# A nanobody interface on dUTPase

The surface of dUTPase that this nanobody covers combines an exposed strand with a neighboring helical face, where acidic side chains lie among aromatic and aliphatic ones. Every structure and outcome described here is computed, and none has been tested experimentally.

Target sequence: MDLSKLFEMQRELDERIVREKGLDGQNLLPNKVLALQVELAELANEWQGFKHWKTNRQPKEGMLEEYVDCLHFILSIGLSGNIGTIEWEQIEPYKAKSTIQQFIGLFEYTSRLLEDITVYVDIWSSFIGLGEMLEFTWDEVEAAYMRKNAVNHHRQESGY

Starting nanobody: EVQLVESGGGLVQPGGSLTLSCAASGSIQSYARMAWYRQAPGKKRELVAEIHNKGAKLYMDSVKGRFTISRDNAKNSVYLQMNSLRAEDTAVYYCAARKFPDFPHFKTHWGQGTLVTVSS

Modelled complex:
């Protein structure tokens, strides 16, 4: 897994948004943390496993798209947090005892991010673990990211 | 509860090098994250570099390409190799340890710090 390419693609989009929306000098890290939490909640809603009141709790078709939306903000947070480089031999996935606990853990770590940027590595470990629990391959995640990044650039051209 | 002791700080000229060491009072294998922070006079403590127990490393922009973090689980030690030192690297450097997962506690274990002064 090579995160360097994804970080560069994300940097290009983020810099474009800042430039085209006149956001130079603004601290967007709080915005991005909240956005990540929103996308995590939307991913849980597509997963549906926590909805004990429903008869049909099967995952919805939008689950990969929401996972990629989370990935977008995780990358963007690293850029805003002045993370210079991450050198990994392998990202060590962390998996809690259940998917519900995996989501709760991600909400807890993301809630600490503004106070302690060092939880960023914990967020990555937990996010990769969540992807494995949801049965995503990195190849399909990367392909979906590339498609979504292209859509996000197009939306900037049209005034999104 | 782990005890952390930093050493290797001192006075060095710009462009020089230092190696900081952090010795732990017990096994560091269960501490998924070991890190170096620094605090310059009048500034908040800031992250410098971090190393995961499986070897993943993170460097802040300000030290990228100049500093190298490493850990030796057998010696219960973490190191920071600092090269091409600049005046702005002057600070008290702290070793830190945290378990993973660590919620709901979110406890960071700190050393006492070692002073690095970069001056002519």

Residues are numbered sequentially along each chain, not by an antibody scheme. In the starting design, the binder's CDR2 loop pairs with the target strand around T85 and E87, while CDR3 lies across the helical face around target Y109. Each mutant is made from the current lead, the best design up to that point, and compared with it.

## The CDR3 and CDR2 loops

The D102G mutant ranks about level with the starting design. Binder D102, in CDR3, hydrogen bonds to target Y109 through both backbone and side chain, but sits near the like charge of target D122. Glycine keeps only the backbone bond, and binder R98 loses its salt bridge to target D122. Relief of repulsion may offset these losses. The substitution is not kept.

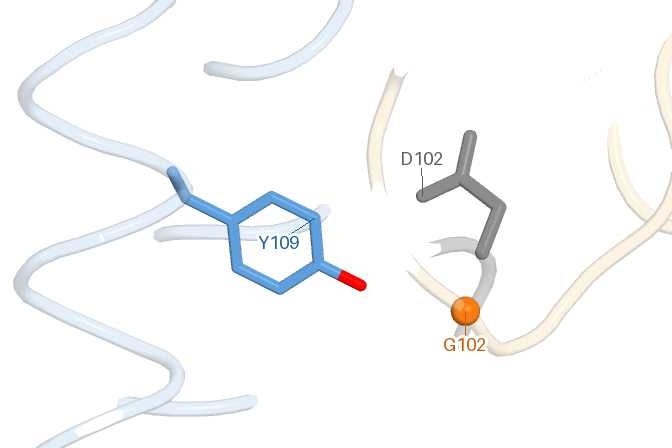
D102G beside target Y109, with the old side chain in gray, the new residue in orange and the target in blue. Only one of the repeated predictions is pictured each time, with dashes for its possible hydrogen bonds; the description keeps to bonds found in a majority of the models.

Together, K54Y and L58N in CDR2 are predicted to impair binding. In the current lead, binder K54 rests against target E92, and binder L58 sits among target I83, I86 and V121. The mutant cannot be placed reliably on the target. Removing a positive charge beside a glutamate or putting a polar amide in a hydrophobic patch could each be responsible.

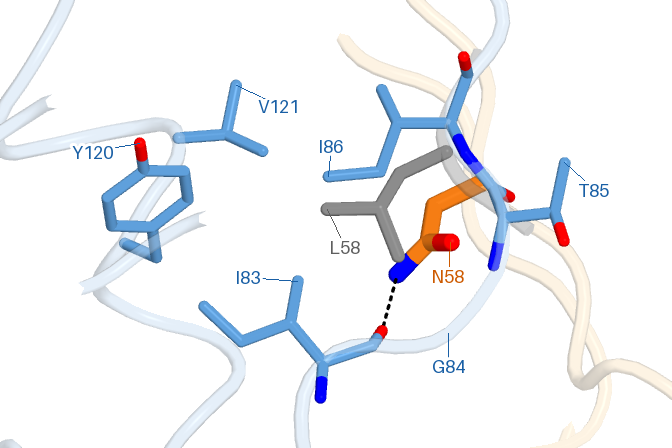
L58N with target I83, T85, I86, Y120 and V121.

R98I, in CDR3, is computed to be neutral and is not carried forward. The arginine forms salt bridges with target D116 and D122, whereas isoleucine finds no lasting partner. Binder P104 gains packing against target G105 and E108, which may compensate for the missing charge pairs.

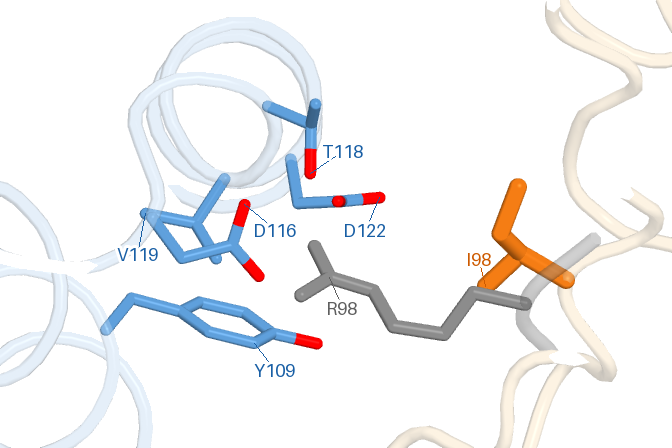
R98I with target Y109, D116, T118, V119 and D122.

With K54E, the modelled interface deteriorates. The lysine lies against target E92, and the glutamate mutant has no well-defined position on the target. Repulsion between the acids is a plausible cause, although simply losing the positive charge would also fit both substitutions tried here.

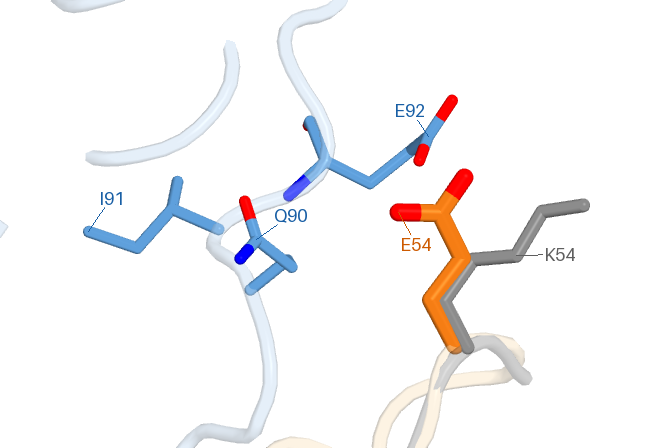
K54E, laid onto the earlier design's pose, near target Q90, I91 and E92.

The CDR3 substitution F106W is computed to be unfavorable. Phenylalanine fits against target E108, Y109 and R112, but with tryptophan the arrangement of the complex becomes uncertain. The fused indole may be too bulky for a site that accommodates a single ring.

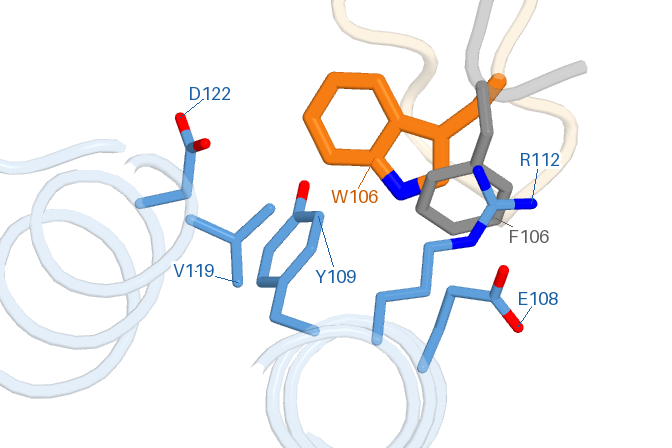
F106W with target E108, Y109, R112, V119 and D122.

Y59F ranks lower than the current lead. Binder Y59, in CDR2, makes main-chain hydrogen bonds with target G84 and T85 and also leans on T85. The mutant yields no dependable model of the complex. Phenylalanine could make the same backbone bonds, so these contacts do not explain why the hydroxyl matters.

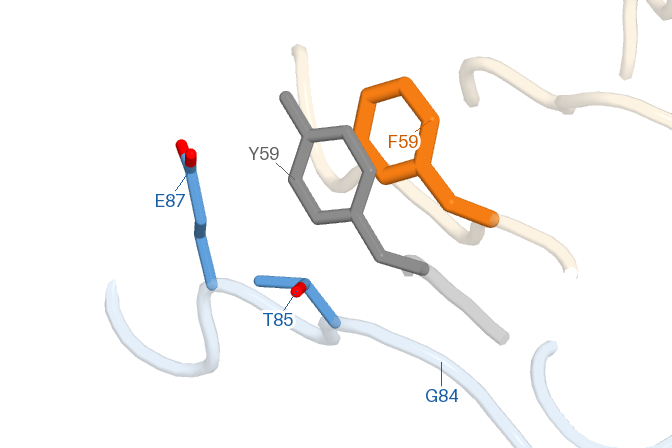
Y59F beside target G84, T85 and E87.

Nearby, K57H is predicted to be harmful, leaving the starting design as the current lead. The lysine pairs its backbone with that of target E87 and packs against the same residue, while the histidine mutant's placement is unresolved. A long, positive side chain probably suits this acidic neighbor better than a short, mostly neutral ring.

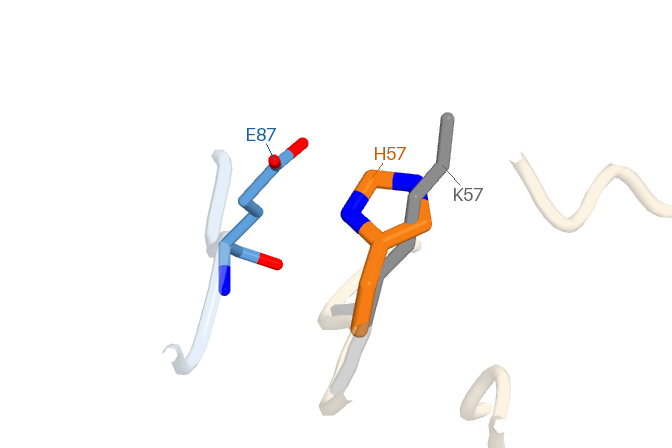
K57H, laid onto the earlier design's pose, beside target E87.

## The helical face and its rim

E50Y, in CDR2, is predicted to improve binding and becomes the current lead. Glutamate only grazes target T118 and V121, whereas tyrosine packs against both. The ring likely helps by covering nonpolar surface while removing a negative charge from an acidic neighborhood. The gain comes despite some lost contacts, including those of binder Y37 with target T118 and binder L58 with target V121.

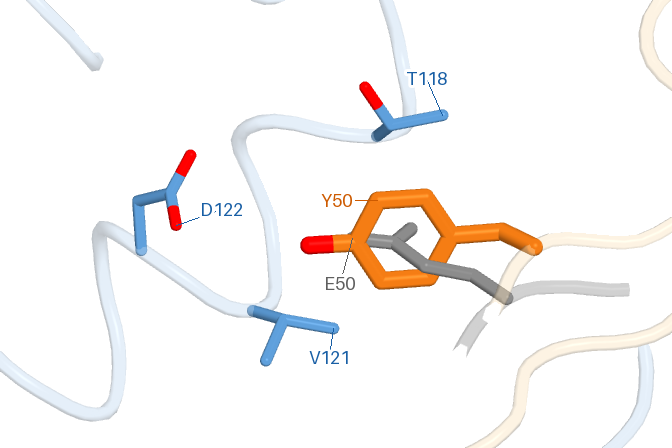
E50Y with target T118, V121 and D122.

F103L leaves the ranking essentially unchanged. At this CDR3 position, leucine covers target G105, E108 and Y109 just as phenylalanine does, suggesting that hydrophobic bulk is enough without an aromatic ring. Elsewhere, binder Y59 regains a backbone bond to target G84 and binder F106 loses contact with target E108. The current lead keeps phenylalanine.

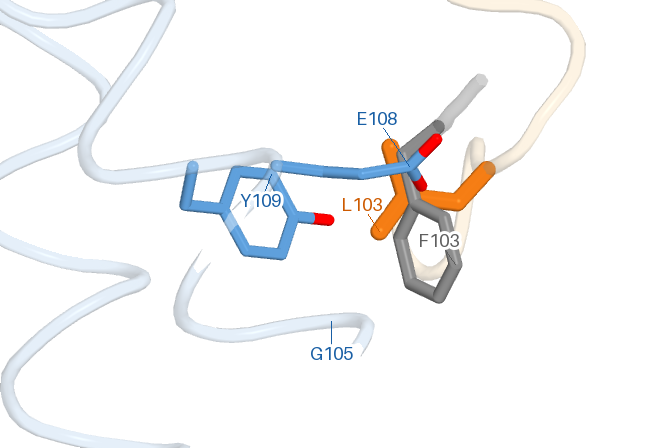
F103L against target G105, E108 and Y109.

P101N, also in CDR3, is predicted to be harmless but offers no advantage and is set aside. Proline rests on target Y94, and asparagine makes no persistent contact. Binder D102 also loses its hydrogen bonds to target Y109. Gains in CDR2, such as binder L58 returning to target V121, may balance these losses.

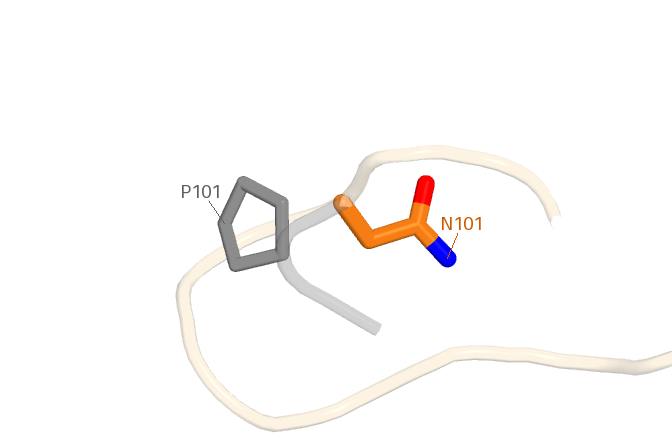
P101N, with the old binder laid onto the new pose and no target residue close enough to draw.

The F106Y mutant ranks alongside the current lead without replacing it. Tyrosine retains the packing on target R112, gives up that on target E108 and Y109, and adds a hydrogen bond to target D116. This looks like an even trade, and it fits the idea that the site accepts a single ring more readily than tryptophan.

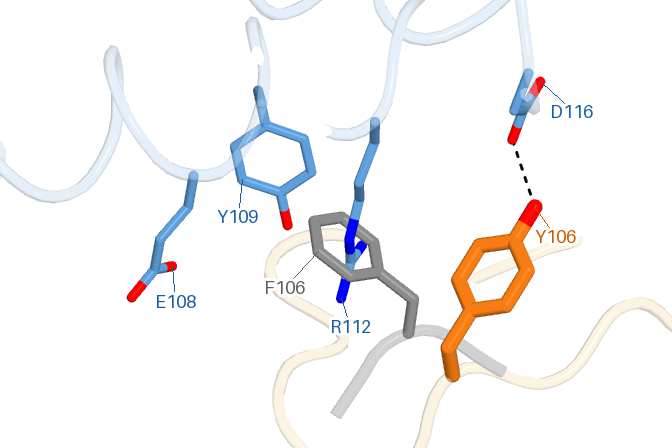
F106Y with target E108, Y109, R112 and D116.

## The loop beyond the target strand

With G55S in CDR2, the modelled interface improves greatly, and this mutant becomes the current lead. Glycine makes only glancing contact with target E87 and E89. Serine forms a main-chain hydrogen bond with target E89 and further hydrogen bonds to the backbone of target Q90 and E92. Binder A56 also settles against target V121, while binder K54 leaves target E92. A small hydroxyl-bearing residue seems well suited to satisfying this exposed backbone, extending the pairing along the strand into the loop.

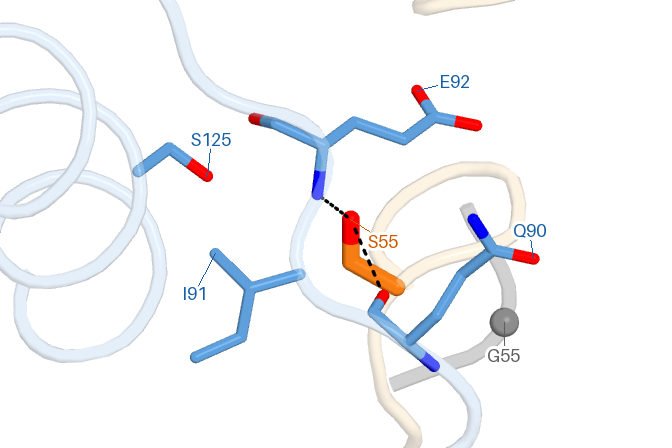
G55S, with the old binder laid onto the new pose, near target Q90, I91, E92 and S125.

Combining S55L with L58Y is computed to be strongly unfavorable. In the current lead, the serine bonds to the target loop and the leucine touches target I86; the mutant has no trustworthy docked position. Leucine at binder position 55 lacks a hydroxyl and may crowd the loop, while tyrosine at 58 may be too large. Their effects cannot be separated.

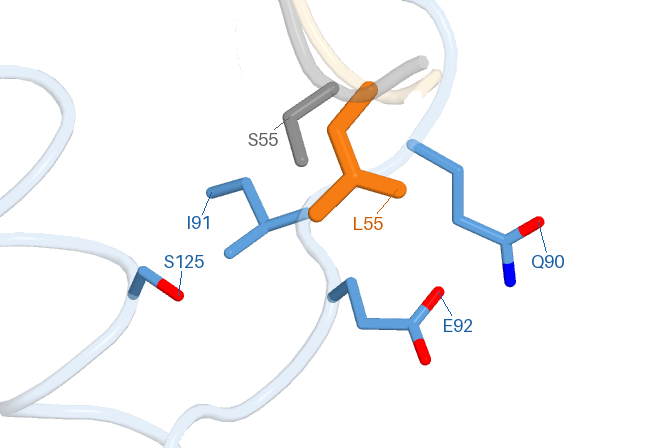
S55L with target Q90, I91, E92 and S125.

## The patches around target V121 and Y109

The mutant carrying Y50T and P101E ranks far lower. Threonine still reaches target T118 but loses the tyrosine's contact with target V121, and glutamate does not replace the proline's packing on target Y94. New polar contacts from binder R33 and H52 appear insufficient to compensate. Losing the ring is a plausible cause, as is adding an acid near an acidic target, but neither is tested alone here.

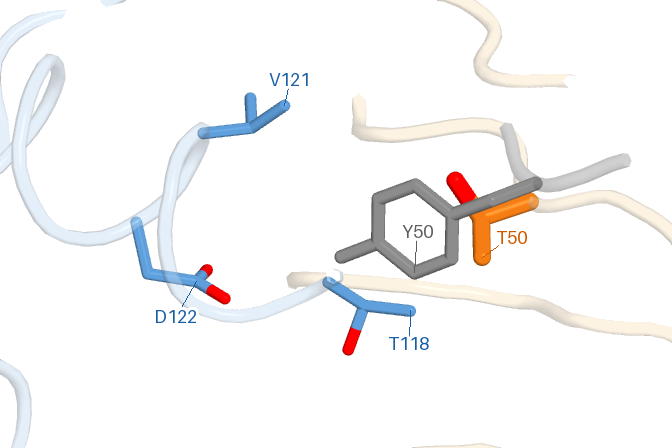
Y50T with target T118, V121 and D122.

Y50F together with F103Y is computed to be favorable, and both pass into the current lead. The rings keep their partners: target T118 and V121 for binder F50, and target G105, E108 and Y109 for binder Y103. Around them, binder R33 gains hydrogen bonds to target T118, while binder R98 loses its links to target T118 and D122. Packing at binder position 50 evidently needs no hydroxyl, but the contacts do not show which substitution brings the gain.

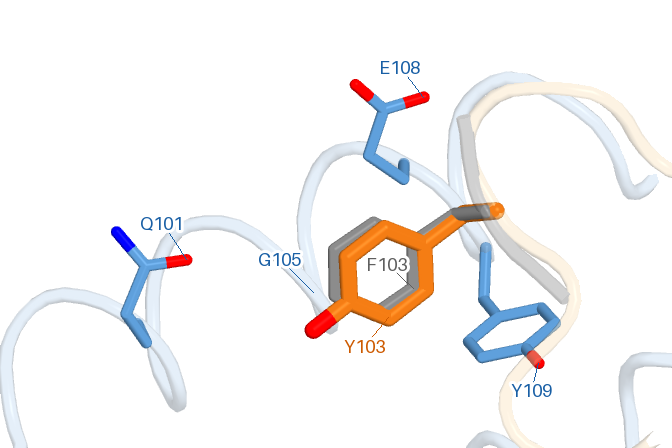
F103Y with target Q101, G105, E108 and Y109.

P101L is predicted to impair binding. Leucine does not hold the proline's contact with target Y94, and hydrogen bonds from binder R33 to target T118 and binder H52 to target D122 disappear, although binder R98 recovers its links to both. Asparagine loses the same proline contact at no overall cost in an earlier lead, so that loss alone is a poor explanation. Leucine may instead shift how the loop sits.

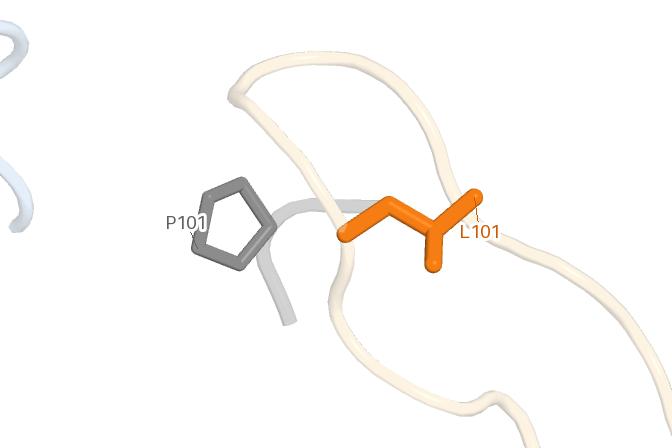
P101L, with the old binder laid onto the new pose and no target residue near enough to show.

When L58I is paired with F100M, the modelled interface deteriorates sharply. Isoleucine keeps the leucine's contact with target I86 and adds target V121. In CDR3, phenylalanine spans target Y94, Y109 and D122, whereas methionine engages nothing consistently. The contacts point toward the loss of that broad, rigid ring, though a cost from isoleucine cannot be excluded.

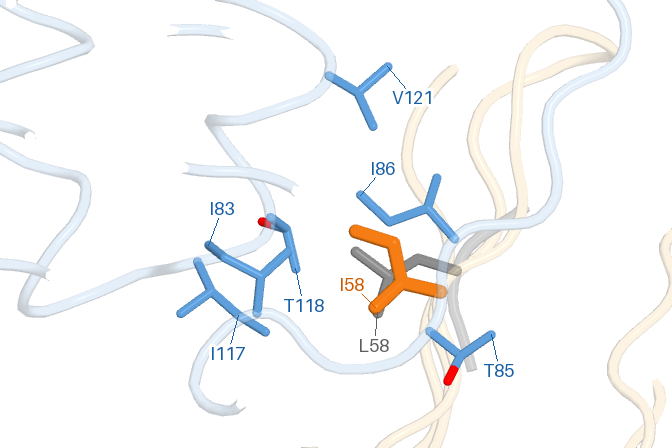
L58I with target I83, T85, I86, I117, T118 and V121.

## The interface as a whole

The best design overall carries E50F, G55S and F103Y relative to the start. It ranks far higher than the starting nanobody, and its interface is predicted with confidence.

Final nanobody: EVQLVESGGGLVQPGGSLTLSCAASGSIQSYARMAWYRQAPGKKRELVAFIHNKSAKLYMDSVKGRFTISRDNAKNSVYLQMNSLRAEDTAVYYCAARKFPDYPHFKTHWGQGTLVTVSS

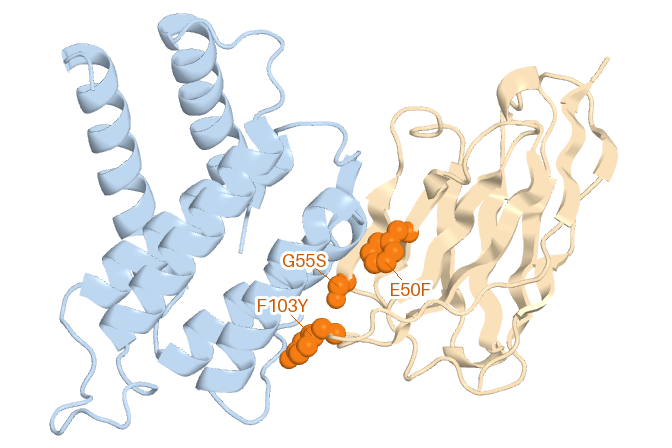
The whole final complex, with the target in pale blue, the binder in pale orange and the side chains that differ from the start as orange spheres.

Along the target strand and the loop beyond it, the predictions favor backbone pairing through binder positions 55, 57 and 59, with a small hydrogen-bonding serine at 55. Side chains matter here too: binder K54 is preferred to glutamate, K57 to histidine and Y59 to phenylalanine. Binder L58 supplies hydrophobic contact with target I86, although it is never varied alone.

On the helical face, the predictions favor an aromatic ring at binder position 50 over target T118 and V121, and a CDR3 cluster around target Y109. That cluster has phenylalanine at binder position 100, a ring or leucine at 103, and phenylalanine or tyrosine at 106. No replacement tried improves on binder P101, while the charged side chains of binder R98 and D102 each appear dispensable in the starting design.

The predictions argue against glutamate at binder positions 50 and 54, leucine at 101 and tryptophan at 106. Paired substitutions suggest, less directly, also avoiding bulk at 55 and the loss of the ring at 50 or 100.